Researcher: The target is phosphoribosyl-ATP pyrophosphatase from Geobacter sulfurreducens.

Target sequence: MNERDDILQAVYEVILDRKGALPESSYTASLFHKGIDKILKKVGEEATEVIIAGKGGKREEIVYETADLLFHTLVLLGHYDIAPADVYNELRRRFGTSGHAEKASRNE

Starting minibinder: GEEGEEELSEEELREFAERNLFVFEDLRELYGDDEEYLNFLLYNFFEKRVGENADEEVLRRNFERYKRISEELLQ

The two are predicted to dock like this:
């Protein structure tokens, strides 16, 4: 599998590089320095911005805020050293079961 | 971060509320039946724009002022 085409993994690797850096050296480093509660607050804030952007319906704003939410979710994963692939595997589990099961159960 | 938005005058809060009235309306439309969750979302929106300095007591006071002004604007 070609991980070089996985932008989420690439961003995650940069995030991990920042985990041990001086807090003044980057926004990501400052988040890790401030700790898990700050990271969790940012996730909530960006999810709120996604809601606002979604209600507004402007493509550019939706893309922007969704990227911000994804980024801060990756920071959360980085705090616990959870690889993005673990999330991908969970999504595959849901699609493998839900997609095929839903088709069979509906007989449509 | 350290912009002069930590403490807002009545005029600044009113201008902010006017500029963002659609956000207040939109969140109320979606979550008006769940006041606690609505306030959580409104607070997240407000804090990101005017509360980066993290003085929580001032931020909460300004947030309540922001909500009151927004409600008045909708009348």

Modeller: All structures and binding outcomes here are computational estimates, not measurements.

Researcher: What does F45M+E47S do in the binder's second helix?

Modeller: The starting design has no reliable placement, so Phe45 and Glu47 have no assignable contacts. The pair brings a predicted gain and becomes the running best. Met45 rests against target Ile52, while Ser47 hydrogen-bonds to target Lys41 and Glu45. Removing an acid beside that glutamate may help, though this variant cannot separate the swaps.

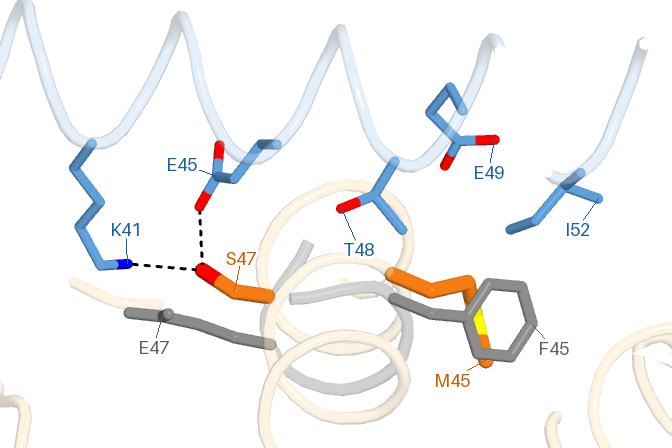
F45M+E47S, with old side chains gray, new ones orange, and target residues including Lys41, Glu45 and Ile52 blue. The close-ups each come from a single predicted structure, whose polar contacts are dashed; the description keeps to bonds found in a majority of the models.

Researcher: And N44L, in the same helix?

Modeller: Binder Asn44 touches target Glu45 and Thr48, hydrogen-bonding to the latter. The variant is inferior by the score. Leucine meets target Gly44 and Glu45 but cannot make that bond, a likely cost. Binder Leu27 and Leu30 also lose contact with target Ile52 and Lys55, respectively.

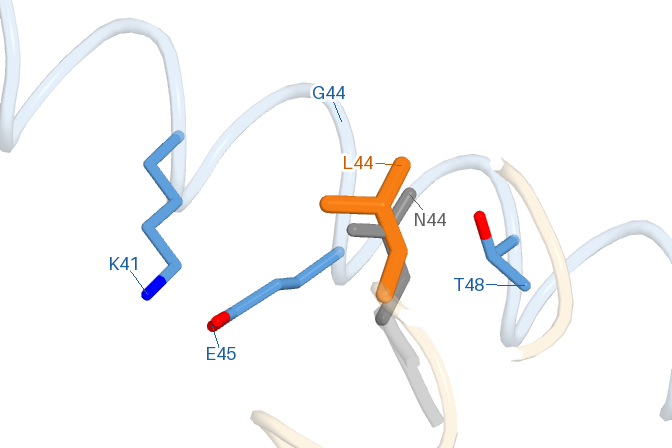
N44L beside target Gly44, Glu45 and Thr48.

Researcher: What about V23F, in the first helix?

Modeller: Binder Val23 sits against target Ile52. The predicted loss is large, and the binder no longer docks convincingly. The ring is probably too bulky for that spot.

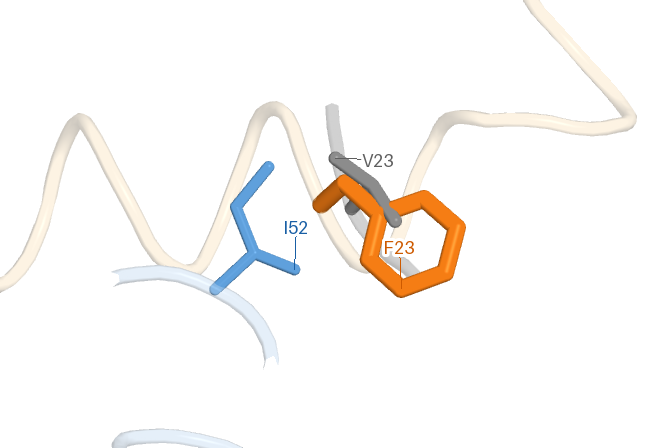
V23F beside target Ile52.

Researcher: How does N44S+R49K fare?

Modeller: Binder Asn44 bonds to target Thr48, and Arg49, further along the second helix, forms a salt bridge with target Glu49. This variant is far inferior by the score, with no dependable pose. Both replacements are shorter and may fail to reach their partners, but either could be responsible.

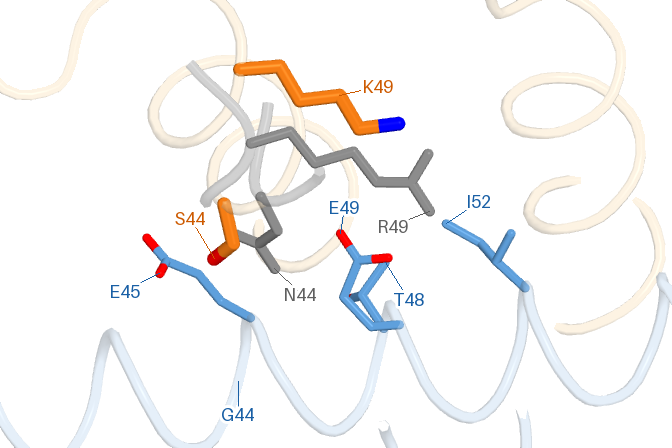
N44S+R49K near target Glu45, Thr48 and Glu49.

Researcher: And Y31V?

Modeller: Tyr31, in the binder's first helix, only grazes target Ile51. Valine is superior by the score and joins the running best. It makes no lasting target contact, and binder Leu30 loses its contact with target Lys55, so the contacts don't explain the gain.

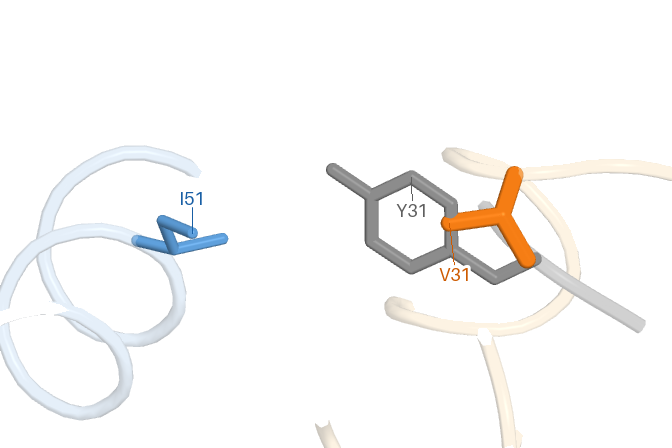
Y31V with target Ile51.

Researcher: What happens with D26V+N53D?

Modeller: Binder Asp26, in the first helix, lies against target Lys55, and Asn53, in a binder loop, hydrogen-bonds to target Lys38. A large predicted loss follows, leaving the placement uncertain. Removing one acid and adding another may upset the charge pairing, though neither swap is isolated.

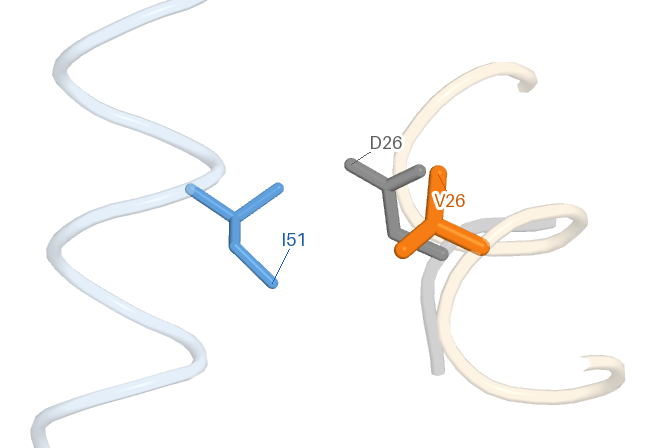
D26V with target Ile51, the old binder overlaid on the new pose.

Researcher: What about M45Y?

Modeller: Binder Met45 contacts target Ile52. Tyrosine is far inferior by the score and yields no credible complex. The starting design, with phenylalanine here, also lacks one, so a flexible chain may fit better than a rigid ring.

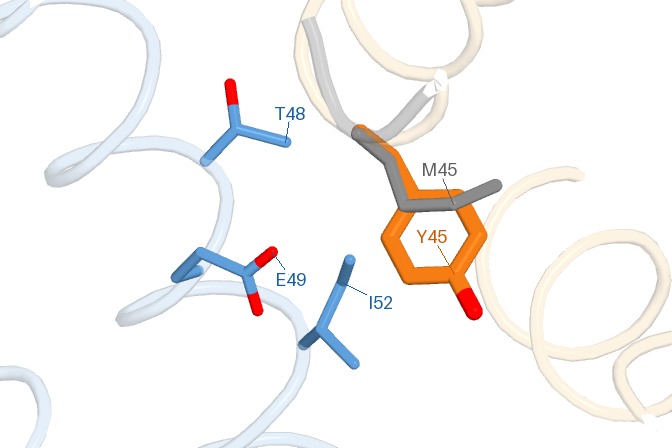
M45Y near target Thr48, Glu49 and Ile52.

Researcher: And S47E?

Modeller: Binder Ser47 hydrogen-bonds to target Glu45. Restoring glutamate causes a large predicted loss, with no reliable docking. This isolates position 47 as important, probably because two acids repel there.

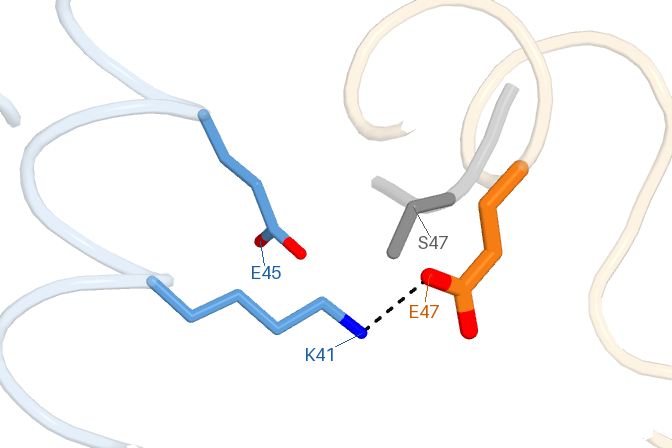
S47E beside target Lys41 and Glu45.

Researcher: How about L41Q+R49Y?

Modeller: In the binder's second helix, Leu41 leans on target Thr48 and Arg49 pairs with target Glu49. By the score the variant is much inferior, and its position is unresolved. It gives up both a hydrophobic side chain and a positive charge, and either could matter.

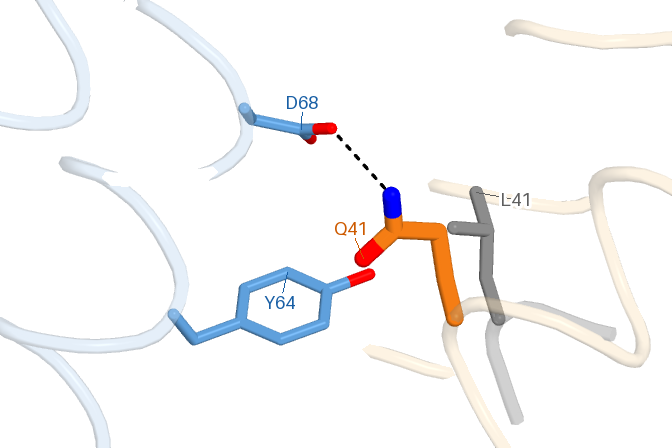
L41Q with target Tyr64 and Asp68, the old binder overlaid on the new pose.

Researcher: What does K48Y do?

Modeller: Binder Lys48, also in the second helix, touches target Glu45, Glu46 and Glu49. It forms salt bridges with target Glu46 and Asp68, but lies near the like-charged target Lys42. The swap brings a large predicted loss and no trustworthy pose. A bulky ring may be a poor fit among these charged side chains.

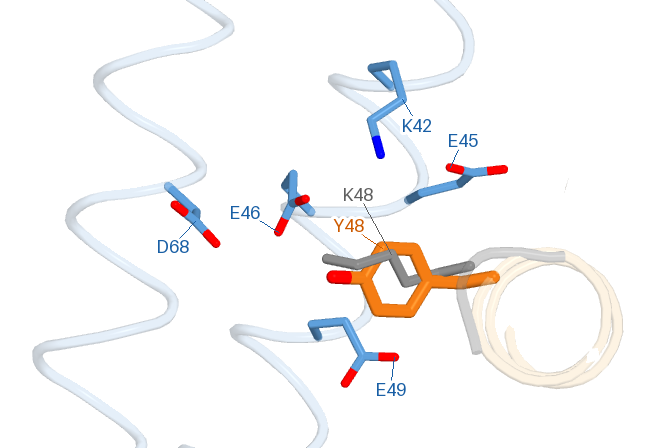
K48Y among target Lys42, Glu45, Glu46, Glu49 and Asp68.

Researcher: And D26T+V58T?

Modeller: Binder Asp26 touches target Lys55, while Val58, in the binder's third helix, has no persistent target partner. The pair is inferior by the score. Thr26 keeps the lysine contact and Thr58 gains none. Binder Leu41 shifts from target Thr48 to Ile51, binder Asn44 reaches target Gly44, and binder Glu52 pairs with target Lys38. However, binder Leu27 leaves target Ile52 and binder Glu29 loses its salt bridge to target Lys55, which may outweigh those additions.

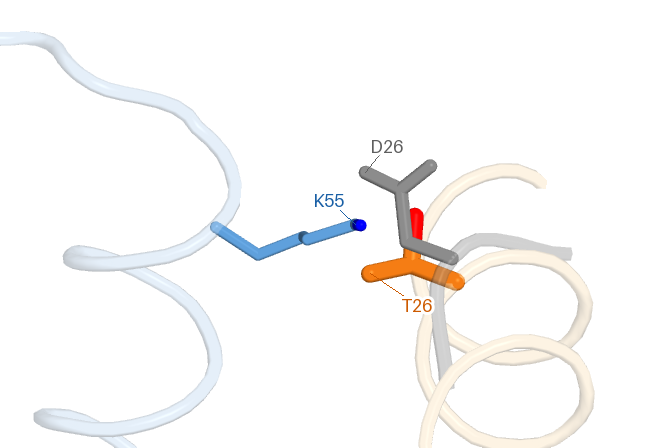
D26T beside target Lys55.

Researcher: What about L41M+N53D?

Modeller: Binder Leu41 contacts target Thr48, and binder Asn53 bonds to target Lys38. The predicted loss is large, with no settled placement. Both variants containing Asp53 fare badly, which casts suspicion on that acid, but each carries another swap.

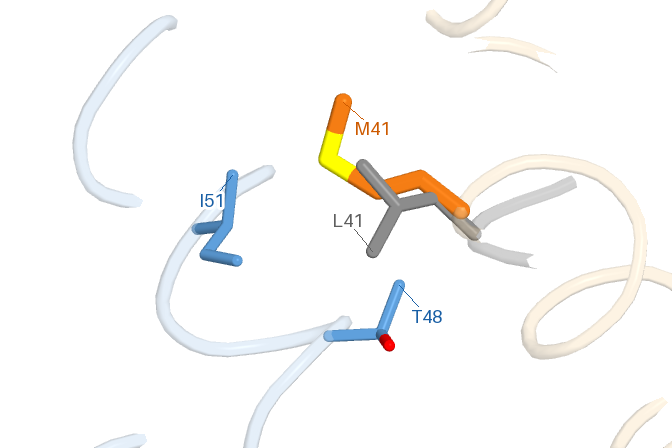
L41M near target Thr48 and Ile51.

Researcher: And L41Y?

Modeller: It replaces the same leucine against target Thr48 and comes out far inferior by the score. Tyrosine touches both target Thr48 and Ile51, yet binder Leu27 parts from target Ile52. The larger ring may gain its contact by disturbing the packing nearby.

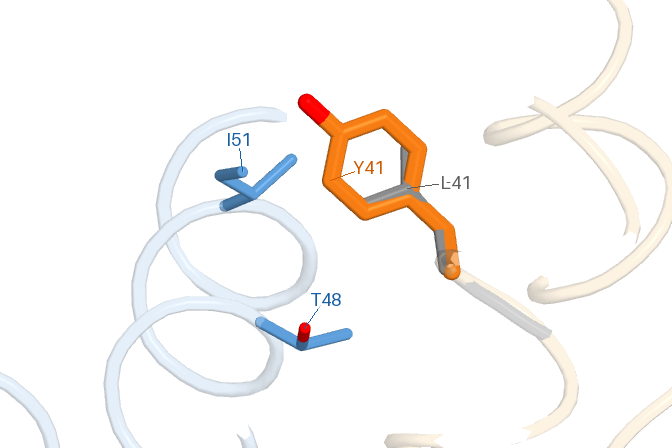
L41Y beside target Thr48 and Ile51.

Researcher: How does N44H fare?

Modeller: Binder Asn44 rests on target Thr48 and hydrogen-bonds to it. Histidine produces a large predicted loss, and the docking becomes doubtful. Taken with the leucine and serine variants, this suggests that asparagine's particular reach and bonding geometry matter, beyond its polarity.

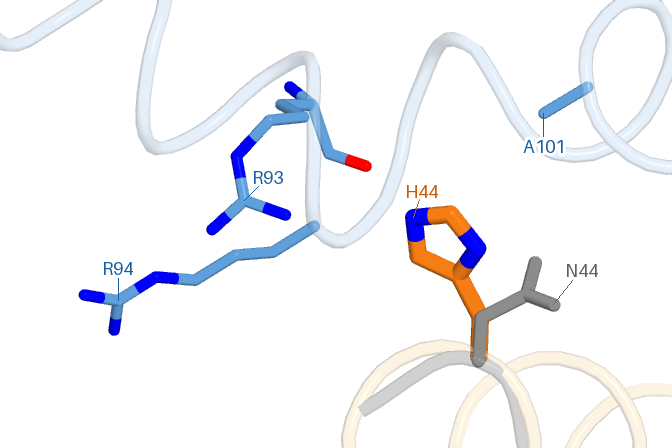
N44H with target Arg93, Arg94 and Ala101, the old binder overlaid on the new pose.

Researcher: What happens with K48N+N53Q?

Modeller: Binder Lys48 bridges to target Glu46 and Asp68 while close to target Lys42, and binder Asn53 bonds to target Lys38. The pair is superior by the score and becomes the running best. Asn48 hydrogen-bonds to target Lys42 and Glu49 and touches target Glu45. Gln53 has no stable target contact, but binder Glu52 gains a salt bridge to target Lys34. An amide both donates and accepts hydrogen bonds, so it may suit this mixed-charge patch while relieving repulsion. Still, neither swap can be credited alone.

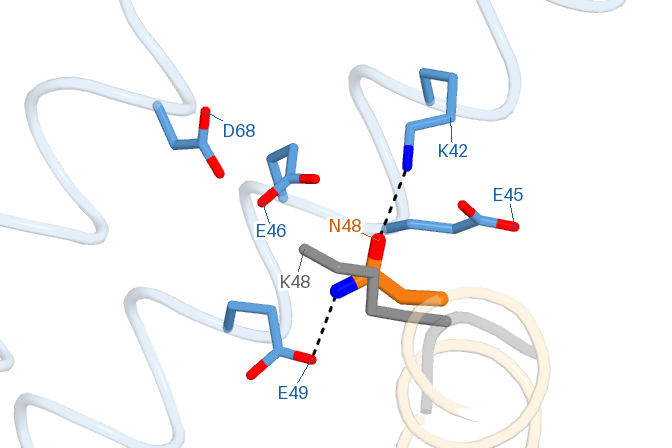
K48N among target Lys42, Glu45, Glu46, Glu49 and Asp68.

Researcher: And S47E+N48K?

Modeller: Binder Ser47 bonds to target Glu45, and binder Asn48 to target Lys42 and Glu49. Reverting both gives a large predicted loss and no convincing complex. Both plausibly restore like-charge repulsion, and the earlier S47E result suggests that glutamate alone could account for it.

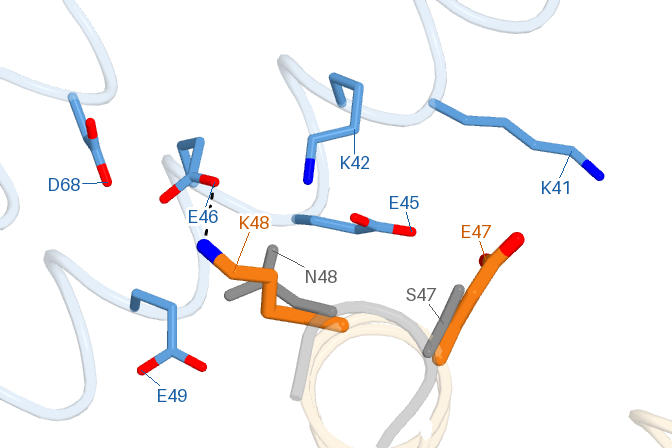
S47E+N48K near target Lys41, Lys42, Glu45 and Glu49.

Researcher: What about N48Y?

Modeller: Binder Asn48 links target Lys42 and Glu49 and rests on target Glu45. Tyrosine is far inferior by the score. It lies across target Glu45, Glu46 and Glu49 and hydrogen-bonds to Glu46, but asparagine's bonds disappear. Binder Leu27 also loses target Ile52, and binder Glu52 loses target Lys34. Tyrosine is uncharged too, so removing lysine's charge seems insufficient without a compact shape.

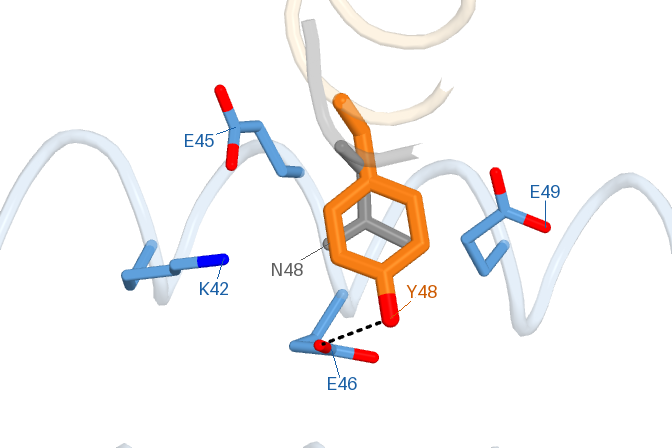
N48Y among target Lys42, Glu45, Glu46 and Glu49.

Researcher: Which design is best overall?

Modeller: The one carrying Y31V+F45M+E47S+K48N+N53Q. It is far superior to the start by the score, and its interface is predicted with moderate confidence.

Final sequence: GEEGEEELSEEELREFAERNLFVFEDLRELVGDDEEYLNFLLYNMFSNRVGEQADEEVLRRNFERYKRISEELLQ

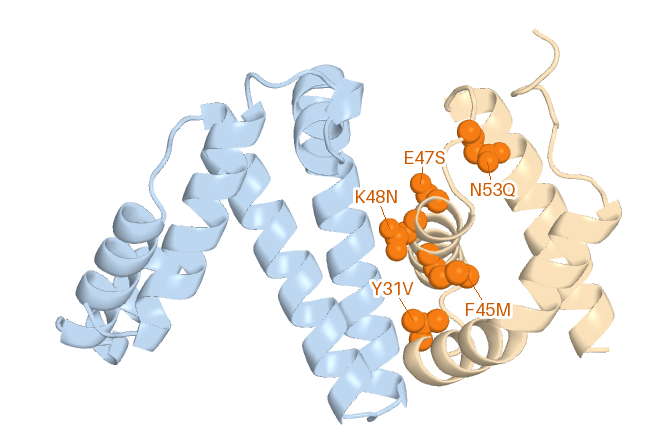
The final complex, with the target pale blue, the binder pale orange, and side chains that differ from the start as orange spheres.

Researcher: What does this target want from a binder?

Modeller: The predictions favor nonaromatic hydrophobic side chains against the target's helical surface: binder Val23, Leu27 and Met45 around target Ile52, and binder Leu41 on target Thr48. Beside these they favor compact, neutral hydrogen-bonding groups: binder Asn44 for target Thr48, binder Ser47 for target Glu45, and binder Asn48 between target Lys42 and Glu49.

Complementary charges complete the modelled interface. Binder Arg49 pairs with target Glu49, while binder Glu29, Glu52 and Glu56 pair with target Lys55, Lys34 and Lys41, respectively, and binder Asp26 also touches target Lys55. No single swap tests those contacts individually.

The predictions argue against glutamate at binder position 47, replacing binder Asn44, and aromatic rings at binder positions 23, 41, 45 and 48, even when a ring adds local contacts.